The starting design is a nanobody directed at the addiction module toxin RelE from Sphingobacteriaceae.

Target sequence: MGFEVFFSSTFKRELKRIAKKHRQILKDINQLIDDLAEDPALGTDLGQNVYKIRLAISGTSKGKSGGARVITYIRFTNESVVLAEIYLKNEHDTVDVDTVINRLKNEGLL

Starting nanobody: QVKLEESGGGLVQAGGSLRLSCAASERTDRAYVMAWFRQAPGAEREFVAVISLLDGRTYYADSVKGRFTISRDNAKVTVYLQMNNLKREDTAVYFCAVVRRGSLKTRESDYAYWGQGTQVTVSS

The predicted pose of the binder on its target:
């Protein structure tokens, strides 16, 4: 029994933006989907079922990749995990959990 | 629950072409790997082709490589199977399947959700 992995609208838009510069991020996200299906609680617990995952961008040559961060939300009642946000580490320093939760509510994912 | 709806099957002469479609309704907008399988009468269901909706990677069974092309519609969760140079041995019920996984999957047991199938019959 594995957890189902969902994308929020915010995550899809942010991933598309990042993939334009770092196409290889899609391979890393595919691997992350498989990993989360087996263990949804990966990364650092930020509270309120929100986690932050540090993601290296595969296929980088000679230090071109910056690290990425993926924000997840675990829906234990449905045995699913939502990929809520993704950003490059040089774009953001902190994550506001209440903002993440509100965005998911507005999308009907909570 | 993911609902899958296949279409485009029918009767075609050997050497001809058909294009199958598989449209997702609810929740398949989050399906990440979609595949086609087929089952001839009296046979086990066999893998045909698979595509990642996220990055567009594909993989084909040897029996269809070079003749069939799987593709995706970037605007919706829909995949197509363009079948060219059809042969009598391609006659089967074709099934669409999906799973929320990142890696390409080729075994029937890897897939969580299935359509009801569409018949393809190759004559003459």
């Amino acid at each position: 029994m594995g957890f189902e992995v969902f994308f929020s609208s915010t995550f899809k838009r942010e991933l598309k933006r990042i993939a334009k510069k770092h196409r290889q991020i899609l391979k890393d996200i595919n691997q992350l989907i498989d990993d989360l299906a087996e263990d949804p609680a990966l990364g650092t617990d930020l509270g309120q079922n929100v986690y932050k995952i540090r993601l290296a961008i595969s296929g980088t040559s000679k230090g071109k990749s910056g690290g990425a961060r993926v924000i997840t939300y675990i829906r234990f009642t449905n045995e699913s995990v939502v990929l809520a946000e993704i950003y490059l580490k040089n774009e953001h320093d902190t994550v506001d959990v209440d903002t993440v939760i509100n965005r998911l509510k507005n999308e009907g994912l909570l | 629950q993911v609902k899958l709806e296949e279409s485009g099957g029918g009767l075609v002469q050997a050497g001809g072409s058909l294009r199958l479609s598989c449209a997702a309704s609810e929740r398949t907008d989050r399906a990440y790997v979609m595949a086609w399988f087929r089952q001839a009468p009296g046979a086990e269901r066999e893998f045909v082709a698979v595509i990642s909706l996220l990055d567009g990677r594909t993989y084909y069974a040897d029996s269809v490589k070079g003749r069939f092309t799987i593709s995706r519609d970037n605007a919706k969760v829909t995949v197509y199977l363009q079948m060219n140079n059809l042969k009598r041995e391609d006659t089967a019920v074709y099934f669409c399947a999906v799973v929320r996984r990142g890696s390409l999957k080729t075994r029937e047991s890897d897939y969580a959700y299935w359509g009801q199938g569409t018949q393809v019959t190759v004559s003459s």

Residues are numbered sequentially along each chain, with no antibody numbering scheme. The nanobody sits across a strand and the neighbouring helical surface of RelE. In CDR1, Arg30 rests on target Phe6. In CDR2, Leu54 nestles against target Phe7, Leu26 and Ile29, while Asp55 contacts Leu26 and hydrogen-bonds to Asn30. In CDR3, Arg100 and Tyr113 engage target Glu4, Arg101 lies against target Ala37, and Gly102 and Ser103 hydrogen-bond to target Asp34.

Nothing here is measured in a lab: the structures are predicted, and each effect is judged by the prediction's interface score. Every mutant is built on and compared with the template, the best design so far.

Tyr113Asn is far inferior to the starting template by the score. The tyrosine hydrogen-bonds to target Glu4, and the mutant has no reliable predicted pose. Asparagine may be too short to reach the glutamate, or the ring may be needed to support CDR3.

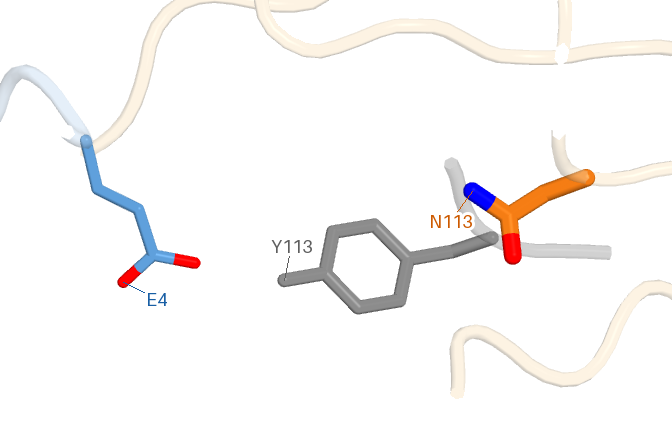
Tyr113Asn beside target Glu4, with the old side chain gray, the new one orange and target residues blue. Dashes in these pictures mark polar contacts in a single prediction; the text counts only contacts that most of the models share.

Ala31Pro scores about level with the template and is not kept. Neither residue makes steady contact with RelE. The neighbouring Arg30 loses its packing against target Phe6, at no evident net cost.

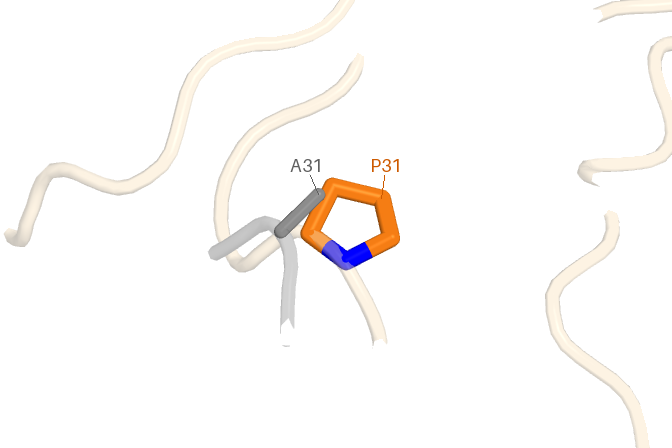
Ala31Pro, with no target residue near enough to draw.

With Leu54Ser, the design is far inferior and can no longer be placed with confidence. Leucine fits against the nonpolar side chains of target Phe7, Leu26 and Ile29. A small, polar serine would probably leave that patch unfilled.

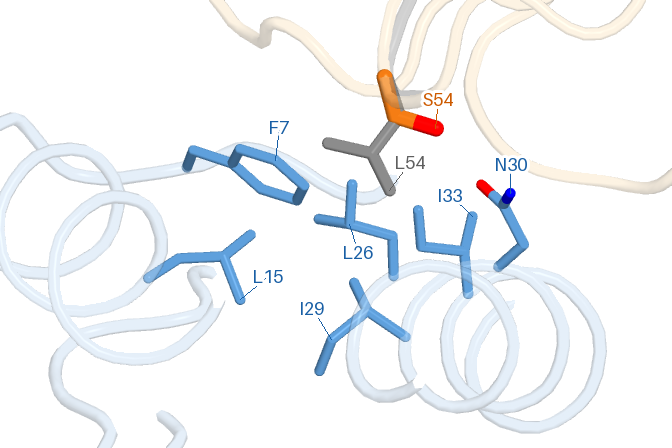
Leu54Ser laid onto the template's pose, with target Phe7, Leu15, Leu26 and Ile29.

Leu53Trp is superior by the score and becomes the template. The contacts do not explain why: neither leucine nor tryptophan touches RelE consistently, and the one new feature, binder Arg57 approaching target Lys27, brings two positive charges together. An indirect effect on the shape of CDR2 is possible.

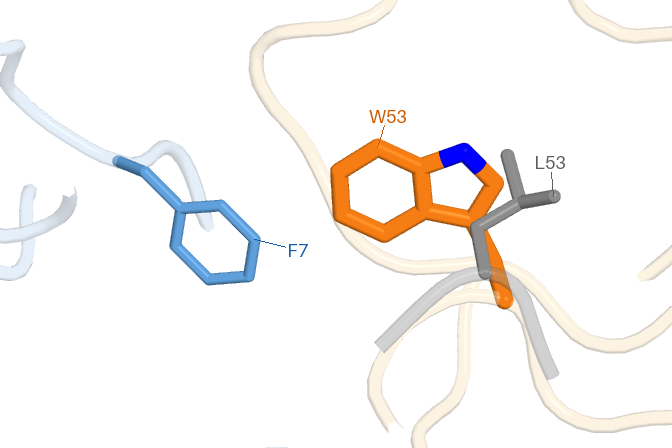
Leu53Trp near target Phe7.

Arg57Ser also proves superior and is carried forward. The arginine sits close to target Lys27, whereas serine makes no steady contact. The likely benefit is relief of charge repulsion, which shows that a design can gain without adding a bond.

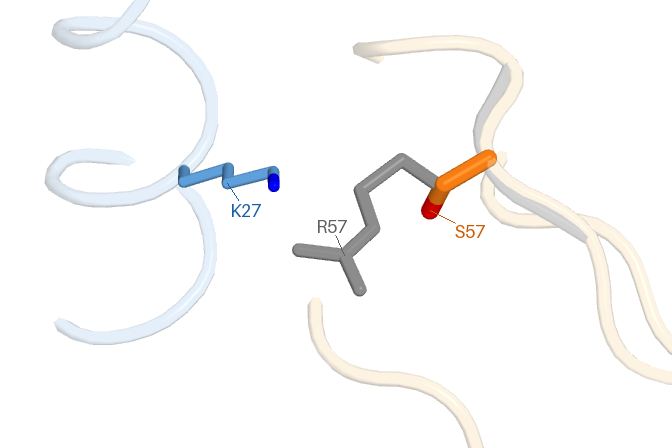
Arg57Ser beside target Lys27.

The score rates Arg30Ile/Leu54Phe/Gly102Pro far inferior, and no dependable pose emerges. In this template, Arg30 pairs with target Glu4 and rests on Phe6, Leu54's patch includes target Leu15 and Asn30, and Gly102's backbone bonds to target Asn30 and Asp34. Isoleucine removes a charge, phenylalanine adds bulk, and proline lacks a backbone NH. Any of these could be responsible.

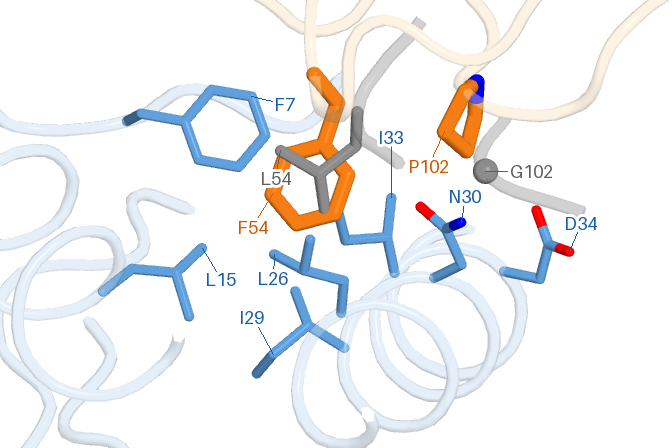
Leu54Phe and Gly102Pro with target Phe7, Leu26, Ile29, Asn30 and Asp34.

Leu54Asn comes out far inferior. Asparagine touches and hydrogen-bonds to target Asn30, but gives up leucine's contacts with Phe7, Leu15, Leu26 and Ile29. Since the two side chains are similar in size, this result and the serine one together suggest that the position needs hydrophobic character, for which a new hydrogen bond is a poor exchange.

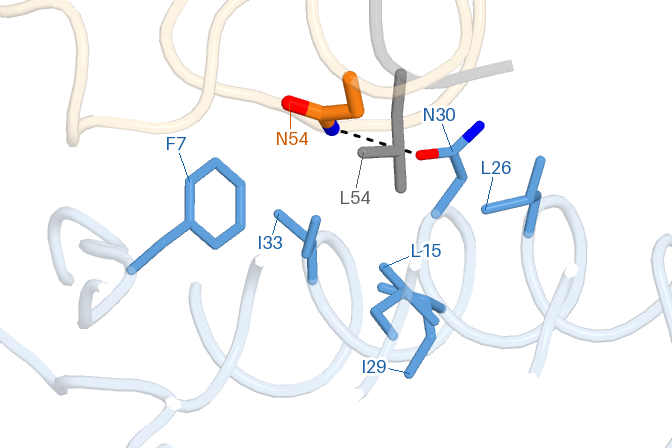
Leu54Asn among target Phe7, Leu15, Leu26, Ile29 and Asn30.

Arg27Lys/Ser52Ala/Arg101Leu is superior by the score, and all three substitutions enter the template. Binder position 27 loses a faint contact with target Phe6, and position 52 trades its hydrogen bond to target Asn30 for a light touch. Leu101 keeps the arginine's packing against target Asp34, though not against Ala37. Elsewhere, binder Asp29 settles onto Phe6. That new packing may help, but no single substitution can be credited.

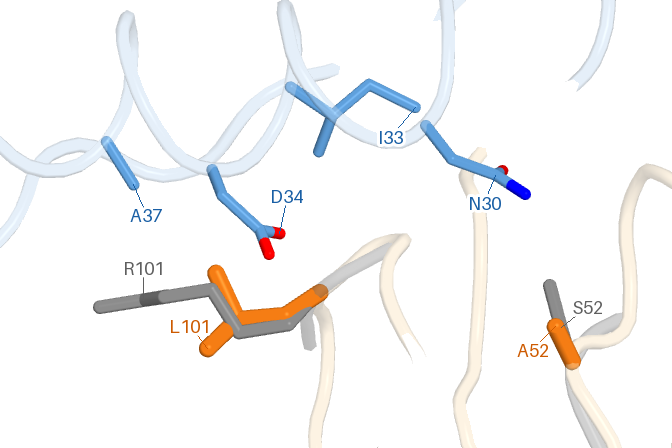
Arg101Leu and Ser52Ala with target Asn30, Ile33, Asp34 and Ala37.

Leu101Gly leaves the design far inferior to the new template. Where leucine lies against target Asp34, glycine only grazes Ile33 and Asp34, and binder Lys105 loses its salt bridge to Asp34. The side chain at 101 may both cover the helix and hold CDR3 in position.

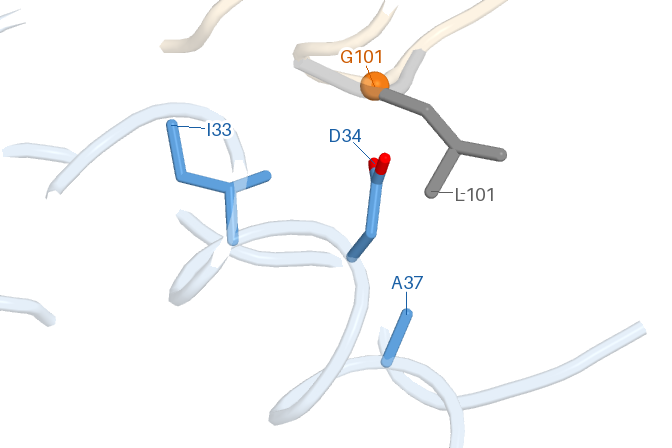
Leu101Gly with target Ile33, Asp34 and Ala37.

For Ser57Arg/Leu101Asn/Gly102Leu, the score is far inferior. The pose shifts, and Leu102 moves onto target Phe7, Leu26, Ile29 and Asn30, losing glycine's backbone bond to Asp34. Asn101 also leaves Asp34 and bonds to target Asn30. Binder Leu54 gives up Phe7, Ile29 and Asn30 and meets target Lys16, while Trp53 contacts target Phe7 and Lys12. The restored Arg57 again lies near a positive charge, now target Arg23. Leu102 appears to compete for Leu54's patch, though its share of the loss is unknown.

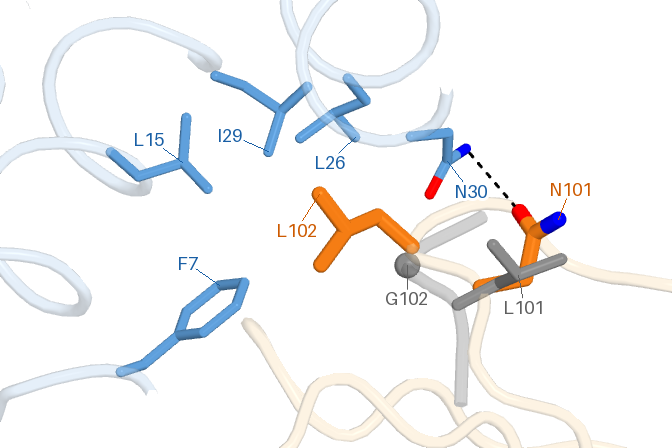
Gly102Leu and Leu101Asn, with the old binder laid onto the new pose, near target Phe7, Leu26, Ile29 and Asn30.

Asp29Asn/Arg100Leu/Leu101Phe is far inferior by the score, with its placement uncertain. In the template, Asp29 rests on target Phe6 and forms a backbone-to-backbone hydrogen bond with Phe7, Arg100 pairs with target Glu4, and Leu101 covers target Asp34. Leucine at 100 cannot make that salt bridge, which is one plausible cause among the three changes.

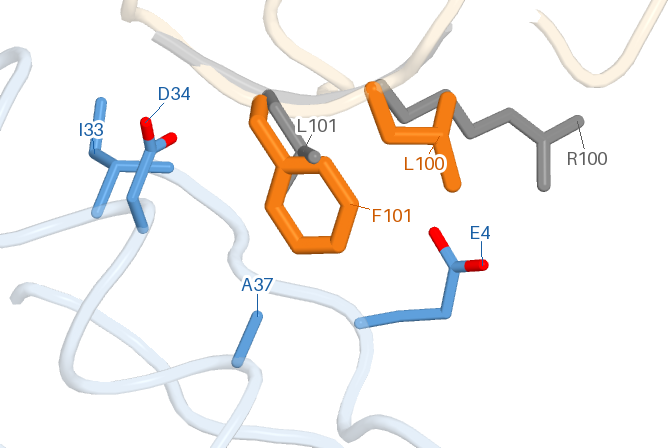
Leu101Phe and Arg100Leu laid onto the template's pose, with target Glu4, Ile33, Asp34 and Ala37.

Asp55Gly/Gly102Asp/Ser103Gly scores as far inferior and yields no trustworthy pose. By now Asp55 is well connected to the target, with a salt bridge to Lys27, a hydrogen bond to Asn30, packing against Leu26 and a backbone bond to Arg23. Glycine removes its side chain. The other substitutions put a negative charge near target Asp34 and delete the Ser103 hydroxyl that bonds to it, so several causes are possible.

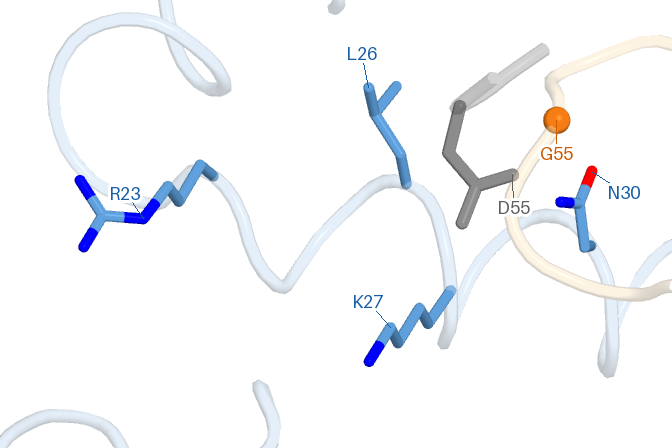
Asp55Gly with target Arg23, Leu26, Lys27 and Asn30.

On its own, Leu101Asn is far inferior. Asparagine lies against target Ile33 instead of Asp34, and the salt bridge from binder Lys105 to Asp34 disappears, as it does with glycine. Arginine and leucine both offer a stretch of hydrocarbon that glycine and asparagine lack, which may be what this position needs.

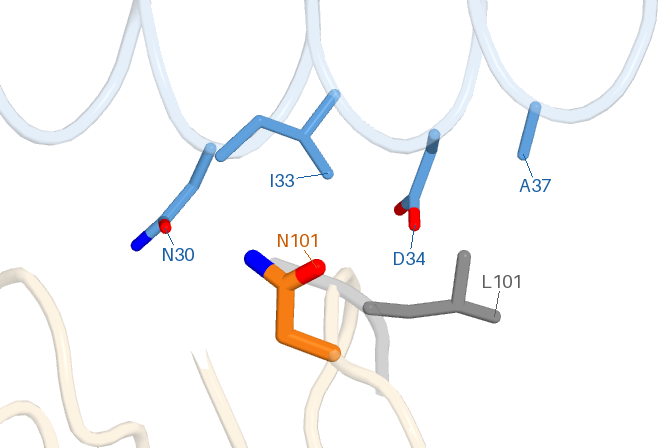
Leu101Asn with target Asn30, Ile33, Asp34 and Ala37.

The score finds Gly102Thr far inferior, and the prediction settles on no convincing pose. Glycine brings the loop's backbone close enough to bond to target Asn30 and Asp34. A branched side chain probably crowds the helix or disfavors the required backbone shape. This would also fit the proline, leucine and aspartate mutants, although those carry other substitutions.

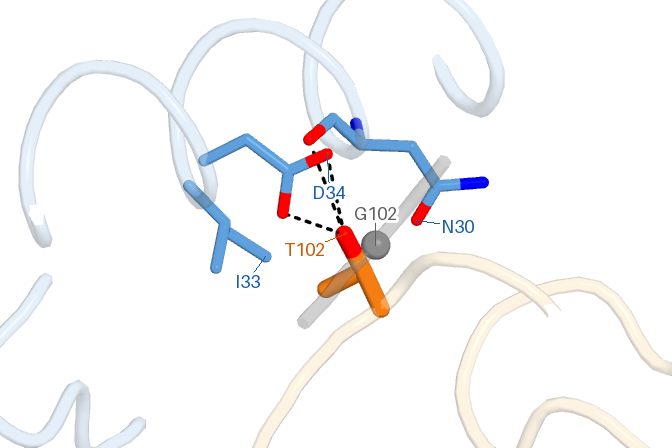
Gly102Thr with target Asn30, Ile33 and Asp34.

Asp29Phe/Leu101Lys/Gly102His is likewise far inferior and lacks a reliable pose. It alters the binder's contacts with target Phe6 and Phe7 in CDR1 and with target Asn30 and Asp34 in CDR3. Given the threonine result, histidine at 102 could be enough to explain the loss, so little can be concluded about Phe29 or Lys101.

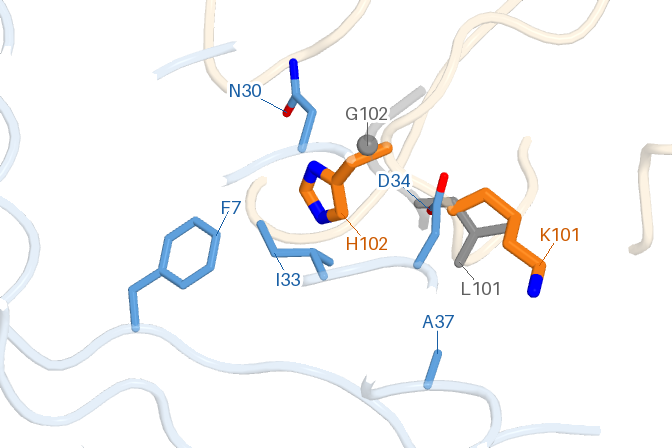
Gly102His and Leu101Lys with target Phe7, Asn30, Ile33 and Asp34.

Asp29Asn/Asp55Leu/Gly102Phe gives a far inferior score and no clear placement. Leucine at 55 can neither pair with target Lys27 nor offer a side-chain hydrogen bond to Asn30, and phenylalanine puts a ring where the Gly102 backbone meets the helix. The milder change at 29, beside target Phe6, cannot be judged separately.

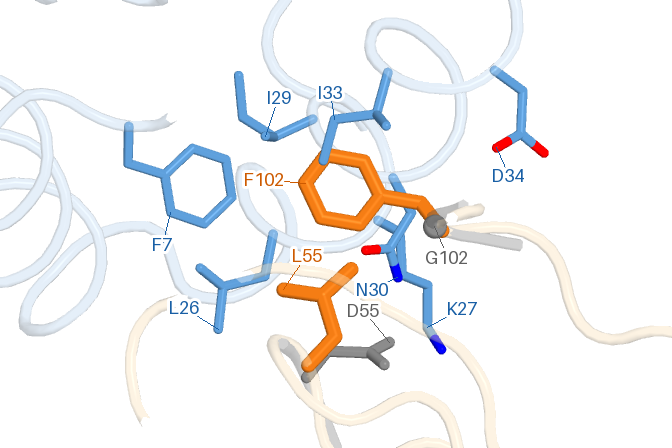
Gly102Phe and Asp55Leu laid onto the template's pose, with target Leu26, Lys27, Asn30 and Asp34.

Arg100Lys makes no appreciable difference to the score, so the template keeps arginine. Lysine preserves the salt bridge with target Glu4, suggesting that a positive charge on a long side chain serves here in either form.

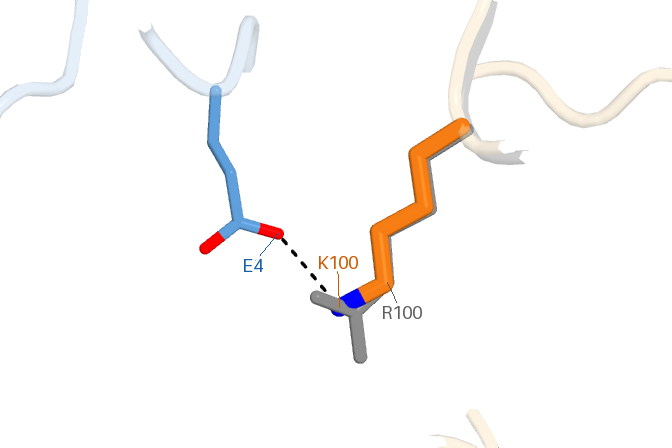
Arg100Lys beside target Glu4.

By the score, Ser103Glu is far inferior, and the mutant cannot be positioned reliably. Serine hydrogen-bonds to target Asp34 through both backbone and side chain. Glutamate replaces the hydroxyl with a longer, negatively charged group that would be expected to repel the aspartate.

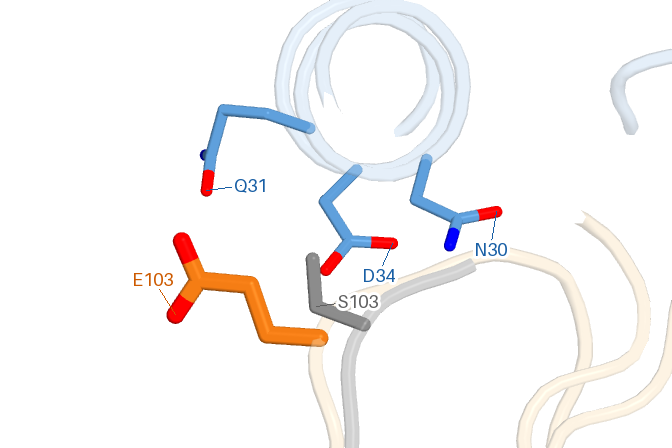
Ser103Glu laid onto the template's pose, with target Asn30, Gln31 and Asp34.

Asp29Tyr/Leu101Asn/Ser103Pro is far inferior, again without a credible pose. Tyrosine adds bulk where Asp29 meets target Phe6 and Phe7, and proline removes both the hydroxyl and the backbone NH that position 103 can offer target Asp34. Leu101Asn is already very costly alone, so the other two effects remain unresolved.

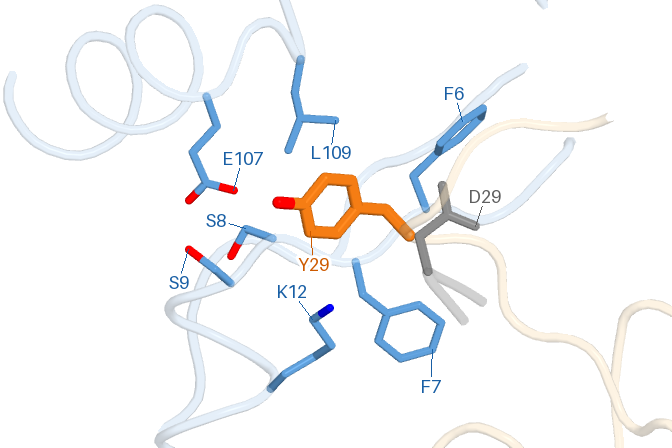
Asp29Tyr with target Phe6, Phe7, Ser8, Ser9 and Lys12.

The best design overall carries Arg27Lys/Ser52Ala/Leu53Trp/Arg57Ser/Arg101Leu. It is far superior to the start by the score, and its interface is predicted with confidence.

Final nanobody: QVKLEESGGGLVQAGGSLRLSCAASEKTDRAYVMAWFRQAPGAEREFVAVIAWLDGSTYYADSVKGRFTISRDNAKVTVYLQMNNLKREDTAVYFCAVVRLGSLKTRESDYAYWGQGTQVTVSS

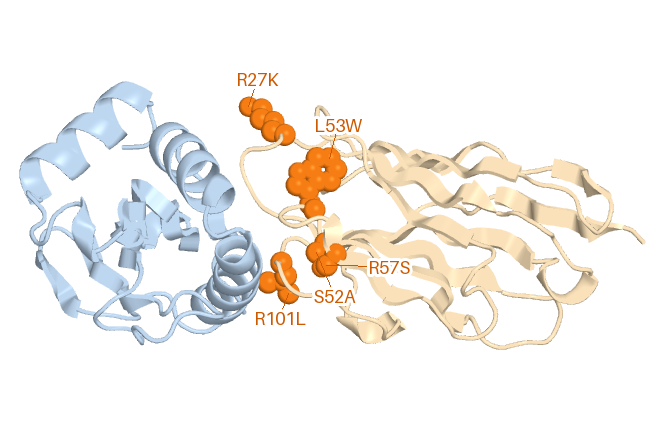
The final complex, with the target pale blue, the nanobody pale orange and the side chains that differ from the start as orange spheres.

The predictions favor a binder that fills RelE's hydrophobic patch of Phe7, Leu15, Leu26 and Ile29 with leucine at position 54. Beside it, Asp55 complements target Lys27 and Asn30, although it is never substituted alone, and position 57 does better with a small neutral residue than with arginine.

Around target Asn30 and Asp34, the predictions favor a close-fitting CDR3: leucine at 101, glycine at 102, a small hydrogen-bond donor such as serine at 103, and Lys105 placed to pair with Asp34. At the strand, target Glu4 is matched by arginine or lysine at 100 and by binder Arg30. Binder Asp29 and Arg30 cover Phe6, while the backbones of Asp29 and Thr28 bond to target Phe7 and Lys12, respectively. Trp53 and Tyr113 also look worth keeping, though neither makes a steady target contact in the final model.

The changes to avoid, on these predictions, are polar residues at 54, glycine or asparagine at 101, a side chain at 102, asparagine at 113, positive charge facing target Arg23 or Lys27, and negative charge facing target Asp34.